# Shaping an antibody interface against DsrE

The target, sulfur reduction protein DsrE from the TACK group: METLTIIVNGAPYGDEQVWNALRLATASISASIGMAVNVFLLGDSVSAAKKGQKTPEGYYNLEKMLRDLLANGAKVAACGTCLNSRAIPKEDLIEGIELGTMLKLAGWIKESTKVLSF

The starting antibody Fv: VH: EVQLVQSGAEVKKPGESLKISCKGSGYTSTDYSIGWVRQMPGKGLEWMGIIKSNNSFTRYSPSFQGQVTISADKSITTAYLQWSSLKASDTAMYYCARYDVENDEFTMHWGQGTLVTVSS VL: DIVMTQTPLSSPVTLGQPASISCRSSQSLLNGVGITMLYWLQQRPGQPPRLLIYEVSKRASGVPDRFSGSGAGTDFTLKISRVEAEDVGVYYCMQLLHLPFTFGGGTKVEIK

Predicted structure:
């Protein structure tokens, strides 16, 4: 099985790292490519997991990208320690995003055929 | 040429089990997704579920979750659709479809269909 | 689930005249890589479906140029510029954005 784990570190909307990570995840999980995809949000990127994101007309929306990934069977986790440090409670997260730990990430890495970090 | 050849028509009674097949040939890639589609007599297309050949990943439409099993055997490039206990309402044509990318273009290939008739 | 709604249910057309089929989705079909995941299928009488149009407007291999697709967001159209006898059949729109994938209810094109 081709499983891709993407570790995301970049700041949402502060640069393109989260956007590019989620673009690759979207292409990889598509029916025609057919990979299983895990997305693990670390550091500043955990803010992309918040629901209620509003972006200017014509701009990308990371919440939409994450919801699309979840709807296609991607597993998405946000680092629990990173969320706590940023005062982001679980109830503010997009539905379906899991709280993540280093043990969960290590398990995903162990089971994945490919691992990329952004 | 990619071809999907499905197993032959089936006539069954309610309560019987059934497993129908979709065998592929002519692929340029061994990784693929196979979807199953139901068409009840005189009706439209209903998406039932999908399987990815390499990892046995499956996802079902809610209407079919728990009603059928989708599986695959990569060693013989064959996908399966299976019922443990058929109902008369399972009478329909069943198609398999492969989703793929060839030469950077999306492709979709369909089997010829398997007619399943369930009657007492 | 994404609901796909097609109109009309039936489109009787005089040979050589145009046909237009509408498909509406319950949410935008634009994905995160900028591709709109809307597809058109043709099912001729007694045959399996076949792909006509992928990603809104791209014709599949072997599909005549009298077939064209257009649209964006939630509203899409399949047009046949000059209907021929072999175009008789049922046409479906389909979305591949989210599992479960879903079809429109179908539009029957027939010669009147």
């Amino acid at each position: 099985m081709e499983t891709l784990t993407i570790i995301v570190n970049g700041a949402p909307y502060g640069d393109e790292q989260v956007w590019n990570a989620l673009r690759l995840a979207t292409a990889s999980i598509s029916a025609s490519i057919g990979m299983a995809v895990n997305v693990f949000l670390l550091g500043d990127s955990v803010s992309a997991a918040k629901k209620g994101q509003k972006t200017p007309e014509g701009y990308y929306n990371l919440e939409k990208m994450l919801r699309d990934l979840l709807a296609n069977g991607a597993k998405v986790a946000a680092c629990g320690t990173c969320l706590n440090s940023r005062a982001i409670p679980k109830e503010d997260l997009i539905e379906g995003i899991e709280l993540g730990t280093m043990l969960k990430l290590a398990g995903w890495i162990k089971e994945s055929t490919k691992v990329l970090s952004f | 040429e990619v071809q999907l050849v499905q197993s032959g028509a089936e006539v069954k009674k309610p309560g019987e089990s059934l497993k129908i097949s979709c065998k592929g040939s002519g692929y340029t890639s061994t990784d693929y997704s196979i979807g199953w589609v139901r068409q009840m007599p005189g009706k439209g297309l209903e998406w039932m579920g999908i399987i990815k050949s390499n990892n046995s990943f499956t996802r079902y439409s809610p209407s079919f979750q728990g009603q059928v099993t989708i599986s695959a055997d990569k060693s013989i490039t064959t996908a399966y659709l299976q019922w443990s206990s058929l109902k008369a309402s399972d009478t329909a044509m069943y198609y398999c479809a492969r989703y793929d990318v060839e030469n950077d273009e999306f492709t979709m290939h369909w089997g010829q269909g398997t007619l399943v008739t369930v009657s007492s | 689930d994404i609901v796909m709604t097609q109109t009309p249910l039936s489109s009787p057309v005089t040979l050589g005249q145009p046909a237009s089929i509408s498909c509406r989705s319950s949410q935008s079909l634009l994905n995160g890589v900028g591709i709109t995941m809307l597809y058109w299928l043709q099912q001729r009488p007694g045959q399996p479906p076949r792909l006509l149009i992928y990603e809104v407007s791209k014709r599949a291999s072997g599909v005549p140029d009298r077939f064209s697709g257009s649209g964006a967001g939630t509203d899409f159209t399949l047009k046949i510029s000059r209907v021929e006898a072999e175009d008789v059949g049922v046409y479906y729109c389909m979305q591949l954005l989210h599992l479960p994938f879903t079809f429109g209810g179908g539009t029957k094109v027939e010669i009147k």

The site combined a helix carrying target Arg23, Thr26 and Ile29, the following loop from Ser30 to Met35, a second helical stretch from Lys64 to Asn72, and the amino terminus. The heavy chain mainly faced the loop, while the light chain mainly faced the helices.

All structures and binding outcomes here were computed, not measured. Numbering is sequential along each chain, and antibody residues are labelled heavy or light. Each step mutated the template, meaning the best design so far, and was compared with it.

## 1. Heavy Lys52Met + light Leu30Arg

This pair was predicted to bind much more weakly. In the template, heavy Lys52 lay against target Gly34 and hydrogen-bonded to its backbone, while the light Leu30 backbone bonded to target Lys64. Methionine cannot donate lysine's hydrogen bond, and arginine may have brought like charges together, but no reliable complex emerged to test either explanation.

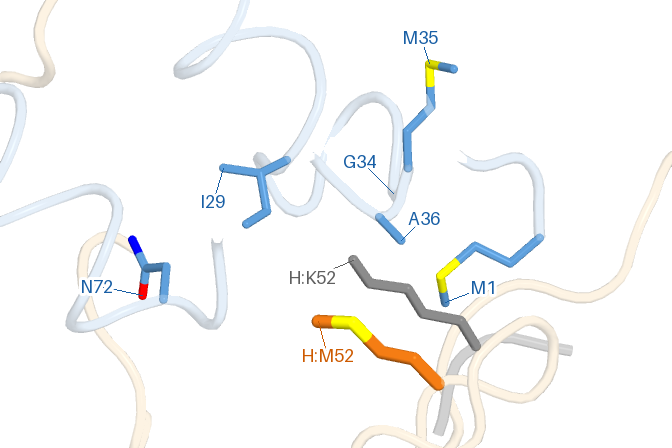
Heavy Lys52Met is shown with the old side chain gray, the new one orange, and target residues including Ile29, Gly34 and Met35 blue. Only one of the repeated predictions is pictured each time, with dashes for its possible hydrogen bonds; only those that persist from model to model count as bonds in the text.

## 2. Light Gly32Ser + light Leu99Ile

Predicted affinity was far lower, and the variant could not be placed with confidence. Light Gly32 had grazed target Thr26, Met65 and their neighbours, while light Leu99 met target Asn72 through both backbone and side chain. Either the added serine side chain or isoleucine's branching near the backbone could have spoiled a close fit.

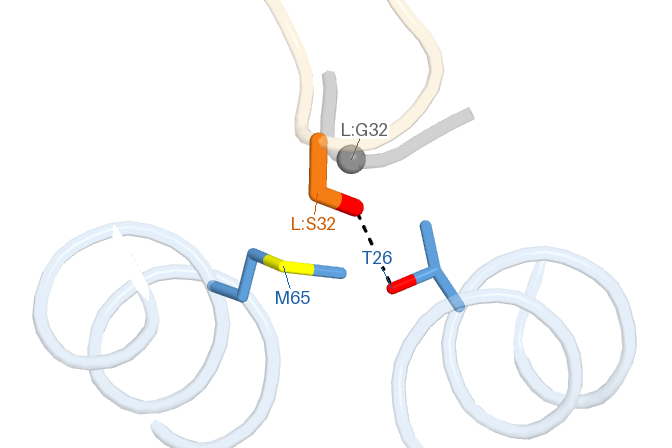
Light Gly32Ser is shown beside target Thr26 and Met65.

## 3. Heavy Ser33Asp + heavy Arg59Lys

These mutations were expected to reduce affinity sharply. Heavy Ser33 had hydrogen-bonded to the backbone of target Ala31, whereas heavy Arg59 only brushed target Asn72 and Gly73. The new contacts were uncertain, but aspartate normally cannot replace a hydroxyl as a donor, which may have contributed.

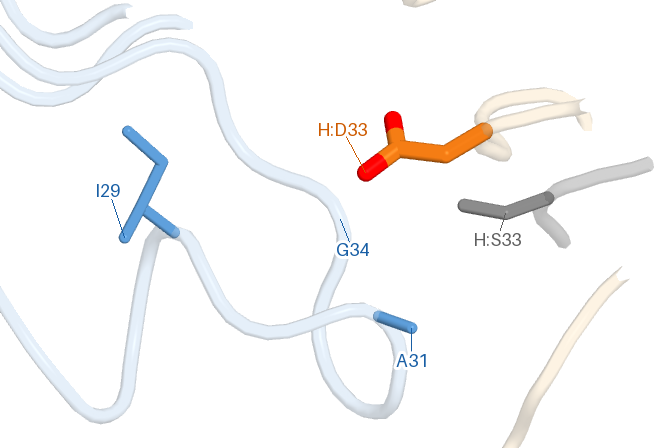
Heavy Ser33Asp appears with target Ile29, Ala31 and Gly34.

## 4. Light Gly32Asp + light Leu97Met

The variant was predicted to bind far worse, with no dependable binding geometry. Light Leu97 had bonded to target Asn72 through its backbone, which methionine could in principle also do. Aspartate at light 32 added bulk and negative charge near target Asp68. Crowding there would fit step 2 as well, although neither step isolated the glycine.

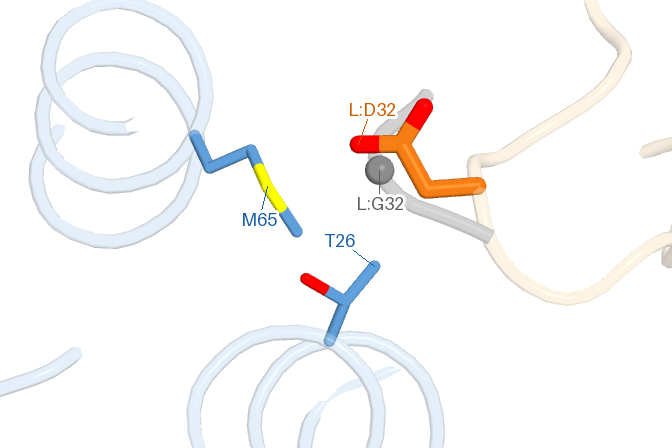
Light Gly32Asp is drawn next to target Thr26 and Met65.

## 5. Heavy Asp100Ser + heavy Phe106Ile

This change to CDR-H3 gave much lower predicted affinity. Heavy Phe106 had rested against target Ser32, which heavy Asp100 touched only lightly. Losing the aromatic face or altering the antibody loop's shape might explain the result, but the variant's placement was too uncertain to tell.

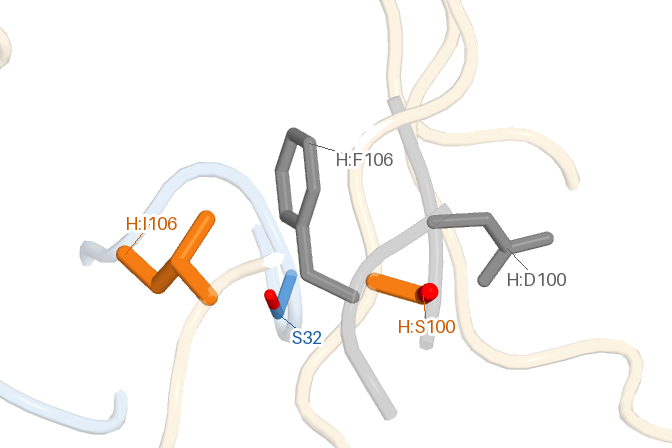
Heavy Asp100Ser + heavy Phe106Ile are shown with target Ser32.

## 6. Heavy Lys52Ser + heavy Asn55Tyr

Much weaker binding was predicted, and no convincing complex was obtained. Serine was probably too short to cover target Gly34 as heavy Lys52 had. Heavy Asn55 had made no consistent contact, though a bulky tyrosine there could have caused trouble of its own. The starting design remained the template.

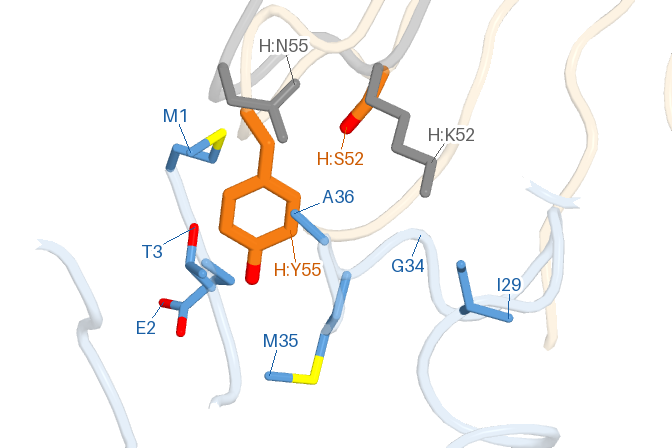
Heavy Lys52Ser + heavy Asn55Tyr are laid onto the earlier design's pose, near target Met1, Glu2 and Gly34.

## 7. Light Val33Leu

This single mutation was predicted to bind far more tightly and became the template. Light Val33, in CDR-L1, had packed against target Arg23 and Thr26. Leucine kept those contacts and also reached target Ala27, suggesting that a longer nonpolar side chain fitted the helix surface better.

Elsewhere, heavy Ser33 gained packing against target Ala31, and light Leu99 gained a backbone-to-backbone hydrogen bond with target Ala71. The whole Fv may therefore have settled more snugly.

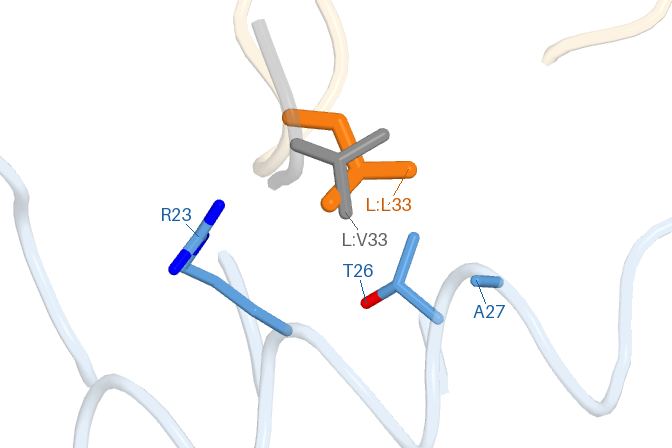
Light Val33Leu is shown against target Arg23, Thr26 and Ala27.

## 8. Heavy Tyr32Gly + heavy Asn54Gly

Predicted affinity was higher, and both mutations were carried forward. Heavy Tyr32 had lacked a stable contact, whereas its replacement just reached target Ser32. Heavy Asn54 had leaned on target Met1, a contact that glycine lost. These changes do not readily explain the gain, though glycine's flexibility may have let the loops adjust.

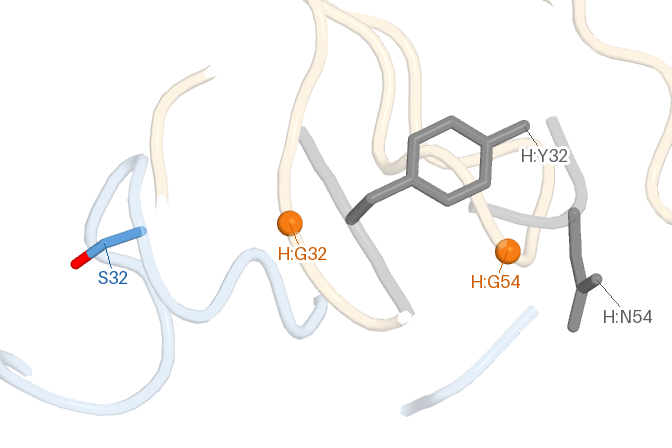
Heavy Tyr32Gly + heavy Asn54Gly appear with target Ser32, the old binder laid onto the new pose.

## 9. Heavy Arg59Leu + light Phe101Leu

The pair was predicted to bind worse and was not kept. In this template, heavy Arg59 hydrogen-bonded to the backbone of target Asn72, which leucine merely skimmed. Light Phe101 had packed against target Ala31, but the smaller leucine made no lasting contact. These losses apparently outweighed any relief from heavy Asp31 no longer lying near the like-charged target Glu2.

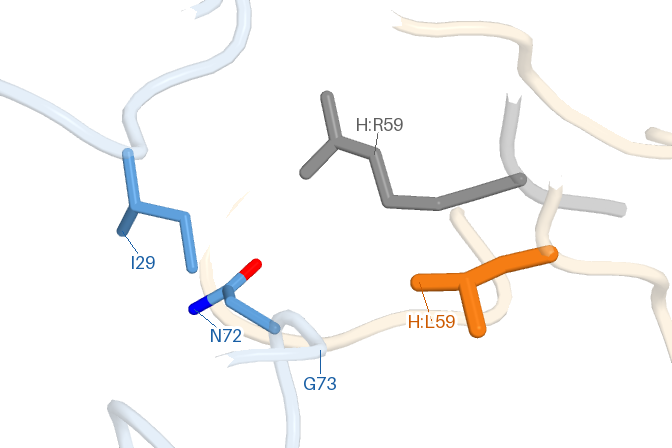
Heavy Arg59Leu is drawn with target Ile29, Asn72 and Gly73.

## 10. Heavy Ser33Arg + heavy Val101Ile

These mutations were expected to reduce affinity greatly, and the binding arrangement was left unresolved. Heavy Val101 had made only glancing contact with target Ser32 and Ile33. Heavy Ser33 had bonded to the target Ala31 backbone, where arginine may have been too large. Together with step 3, this suggested a preference for a small hydroxyl group, though both steps included another mutation.

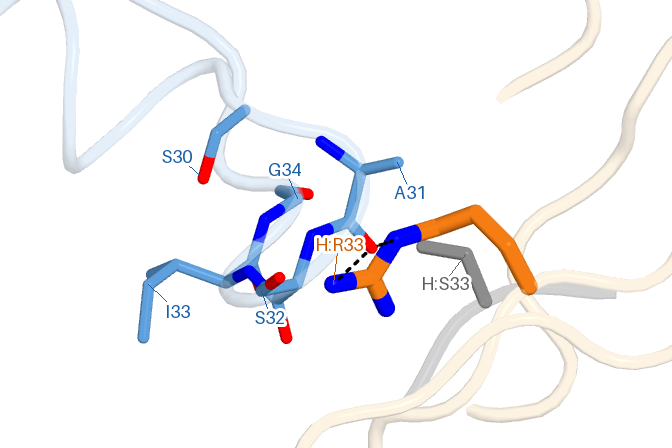
Heavy Ser33Arg is shown beside target Ser30 through Gly34.

## 11. Heavy Tyr99Ser

On its own, this mutation made predicted binding far weaker. Heavy Tyr99 had pressed against target Ala31, and the serine variant had no trustworthy placement. Serine retains a hydroxyl but lacks the ring, so tyrosine's reach and shape probably mattered, either for contact or for supporting CDR-H3.

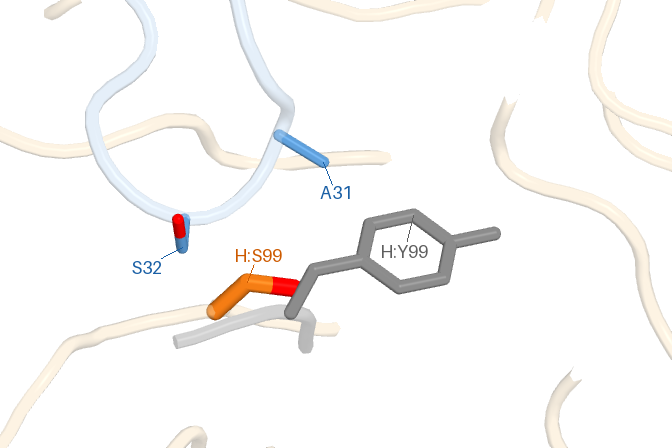
Heavy Tyr99Ser appears with target Ala31 and Ser32.

## 12. Heavy Phe57Ala + heavy Tyr99Trp

Predicted affinity fell steeply, and the new contacts could not be assigned. Heavy Phe57 had covered a nonpolar patch of target Met1, Ile29, Met35 and Ala36, which alanine could hardly span. Tryptophan kept heavy 99 aromatic but may have been too bulky beside target Ala31. Either mutation could have been responsible.

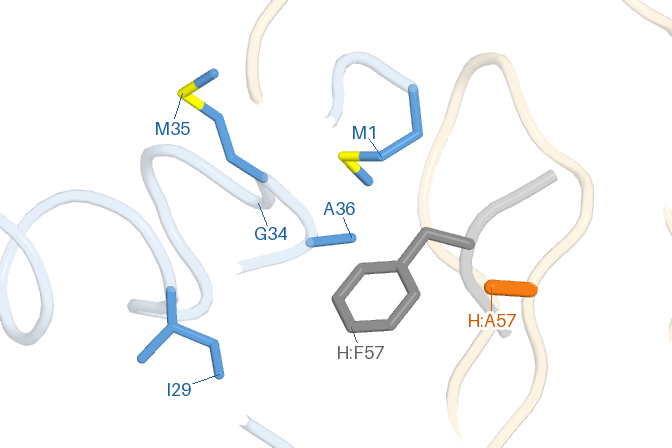
Heavy Phe57Ala is shown with target Met1, Ile29, Met35 and Ala36.

## 13. Light His98Leu + light Phe101Val

This CDR-L3 variant was predicted to bind much worse. Light His98 had hydrogen-bonded to target Asp68 and packed against it and target Ala71. Leucine kept only the packing against Asp68. Valine at light 101 lost target Ala31, as leucine had in step 9, and light Leu99 stopped packing against target Asn72. A new hydrogen bond from the heavy Asp100 backbone to target Ser32 apparently could not compensate.

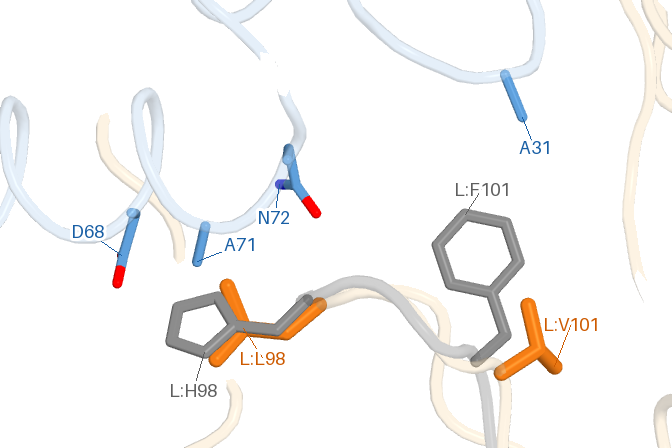
Light His98Leu + light Phe101Val are drawn with target Ala31, Asp68, Ala71 and Asn72.

## 14. Heavy Phe57His + light Leu33Asp

Far lower affinity was predicted for this pair. The more polar histidine lost heavy Phe57's hold on the nonpolar patch. Light Asp33 still lay against target Arg23 and formed a salt bridge with it, but gave up target Thr26 and Ala27. The charge pair seemed a poor exchange for packing lost on both chains.

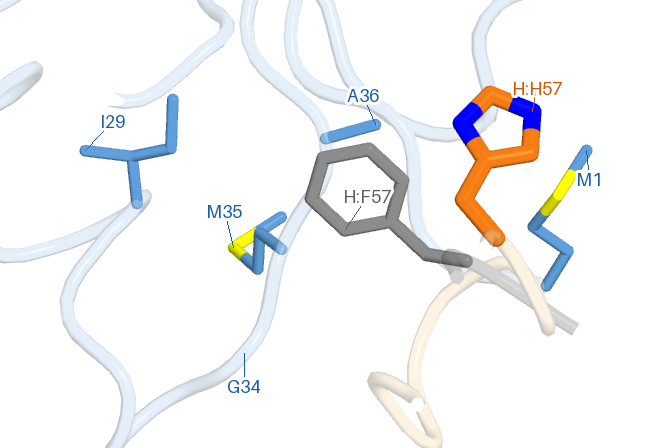
Heavy Phe57His appears beside target Met1, Ile29, Met35 and Ala36.

## 15. Light Leu97Glu

This mutation was expected to reduce affinity substantially, so the template stood. The backbone hydrogen bond to target Asn72 survived, but the new carboxylate sat close to target Asp68. With no other mutation present, repulsion between these acidic groups was the likeliest explanation.

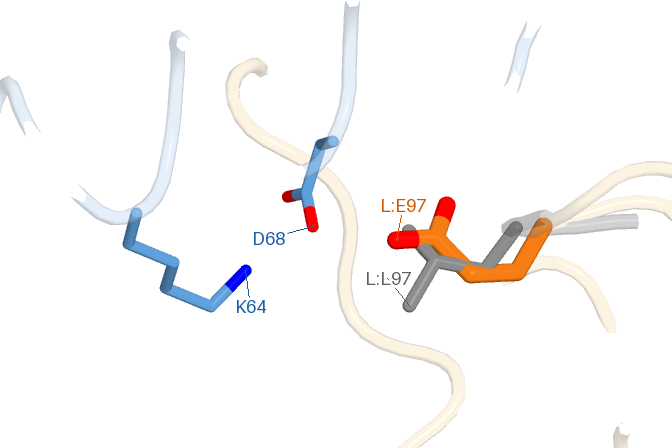
Light Leu97Glu is shown near target Lys64 and Asp68.

## 16. Heavy Asp31Ser + heavy Lys52Phe

The variant was predicted to bind more tightly and became the template. Serine at heavy 31 removed a negative charge near target Glu2 and lightly touched target Ser32 and Ile33. Heavy Lys52 had formed a salt bridge with target Glu2 and a hydrogen bond to the target Ile33 backbone. Phenylalanine surrendered both but extended the packing from target Gly34 to Ile29 and Met35.

Lysine was thus dispensable in this setting, despite steps 1 and 6. The gain could have come from broader packing, reduced repulsion or both.

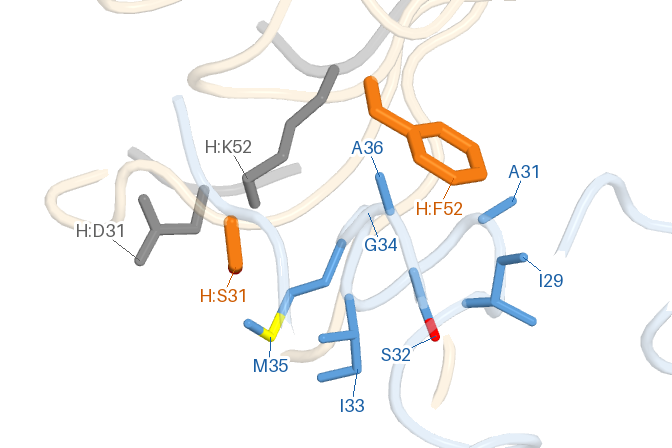
Heavy Asp31Ser + heavy Lys52Phe are drawn with target Ile29 and Ala31 through Ala36.

## The final design and what the target favored

The best design overall came from step 16: VH: EVQLVQSGAEVKKPGESLKISCKGSGYTSTSGSIGWVRQMPGKGLEWMGIIFSGNSFTRYSPSFQGQVTISADKSITTAYLQWSSLKASDTAMYYCARYDVENDEFTMHWGQGTLVTVSS VL: DIVMTQTPLSSPVTLGQPASISCRSSQSLLNGLGITMLYWLQQRPGQPPRLLIYEVSKRASGVPDRFSGSGAGTDFTLKISRVEAEDVGVYYCMQLLHLPFTFGGGTKVEIK

It carried heavy Asp31Ser + Tyr32Gly + Lys52Phe + Asn54Gly and light Val33Leu. It was predicted to bind far better than the start, with a confidently modelled interface.

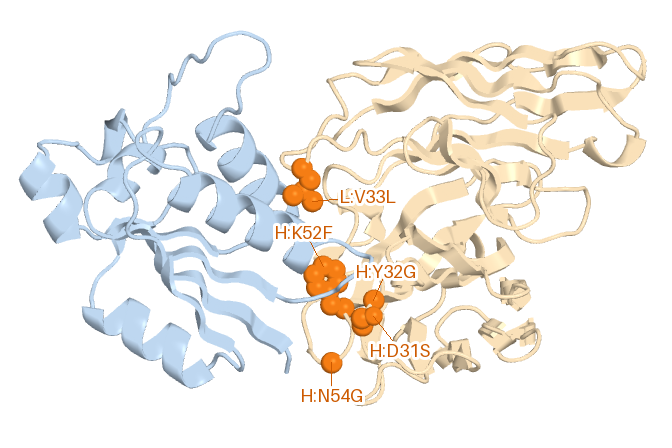
The final complex is shown with the target pale blue, the binder pale orange, and side chains that differ from the start as orange spheres.

At the target loop, the predictions favored small residues that could approach the backbone, surrounded by aromatic rings. In the final design, heavy Gly32 hydrogen-bonded to target Ser32 and Ile33, heavy Ser33 to target Ala31, and heavy Gly54 to nearby target Met1. Heavy Tyr99 and light Phe101 packed against target Ala31. Heavy Phe52 covered target Ile29, Gly34 and Met35, while heavy Phe57 now met target Ala36 and Gly73. Polar heavy Asn55 and Arg59 added bonds to the target backbone.

Along the helices, the predictions favored nonpolar leucine at light 33, a hydrogen-bonding histidine at light 98 facing target Asp68, and backbone bonds from light 97 and 99 to target Asn72.

Single mutations gave the firmest predicted guidance: prefer leucine to valine at light 33, keep the ring at heavy 99, and avoid negative charge at light 97. Paired mutations argued more tentatively against enlarging light Gly32, placing a charged residue at heavy 33, or shrinking the phenylalanines at heavy 57 and light 101.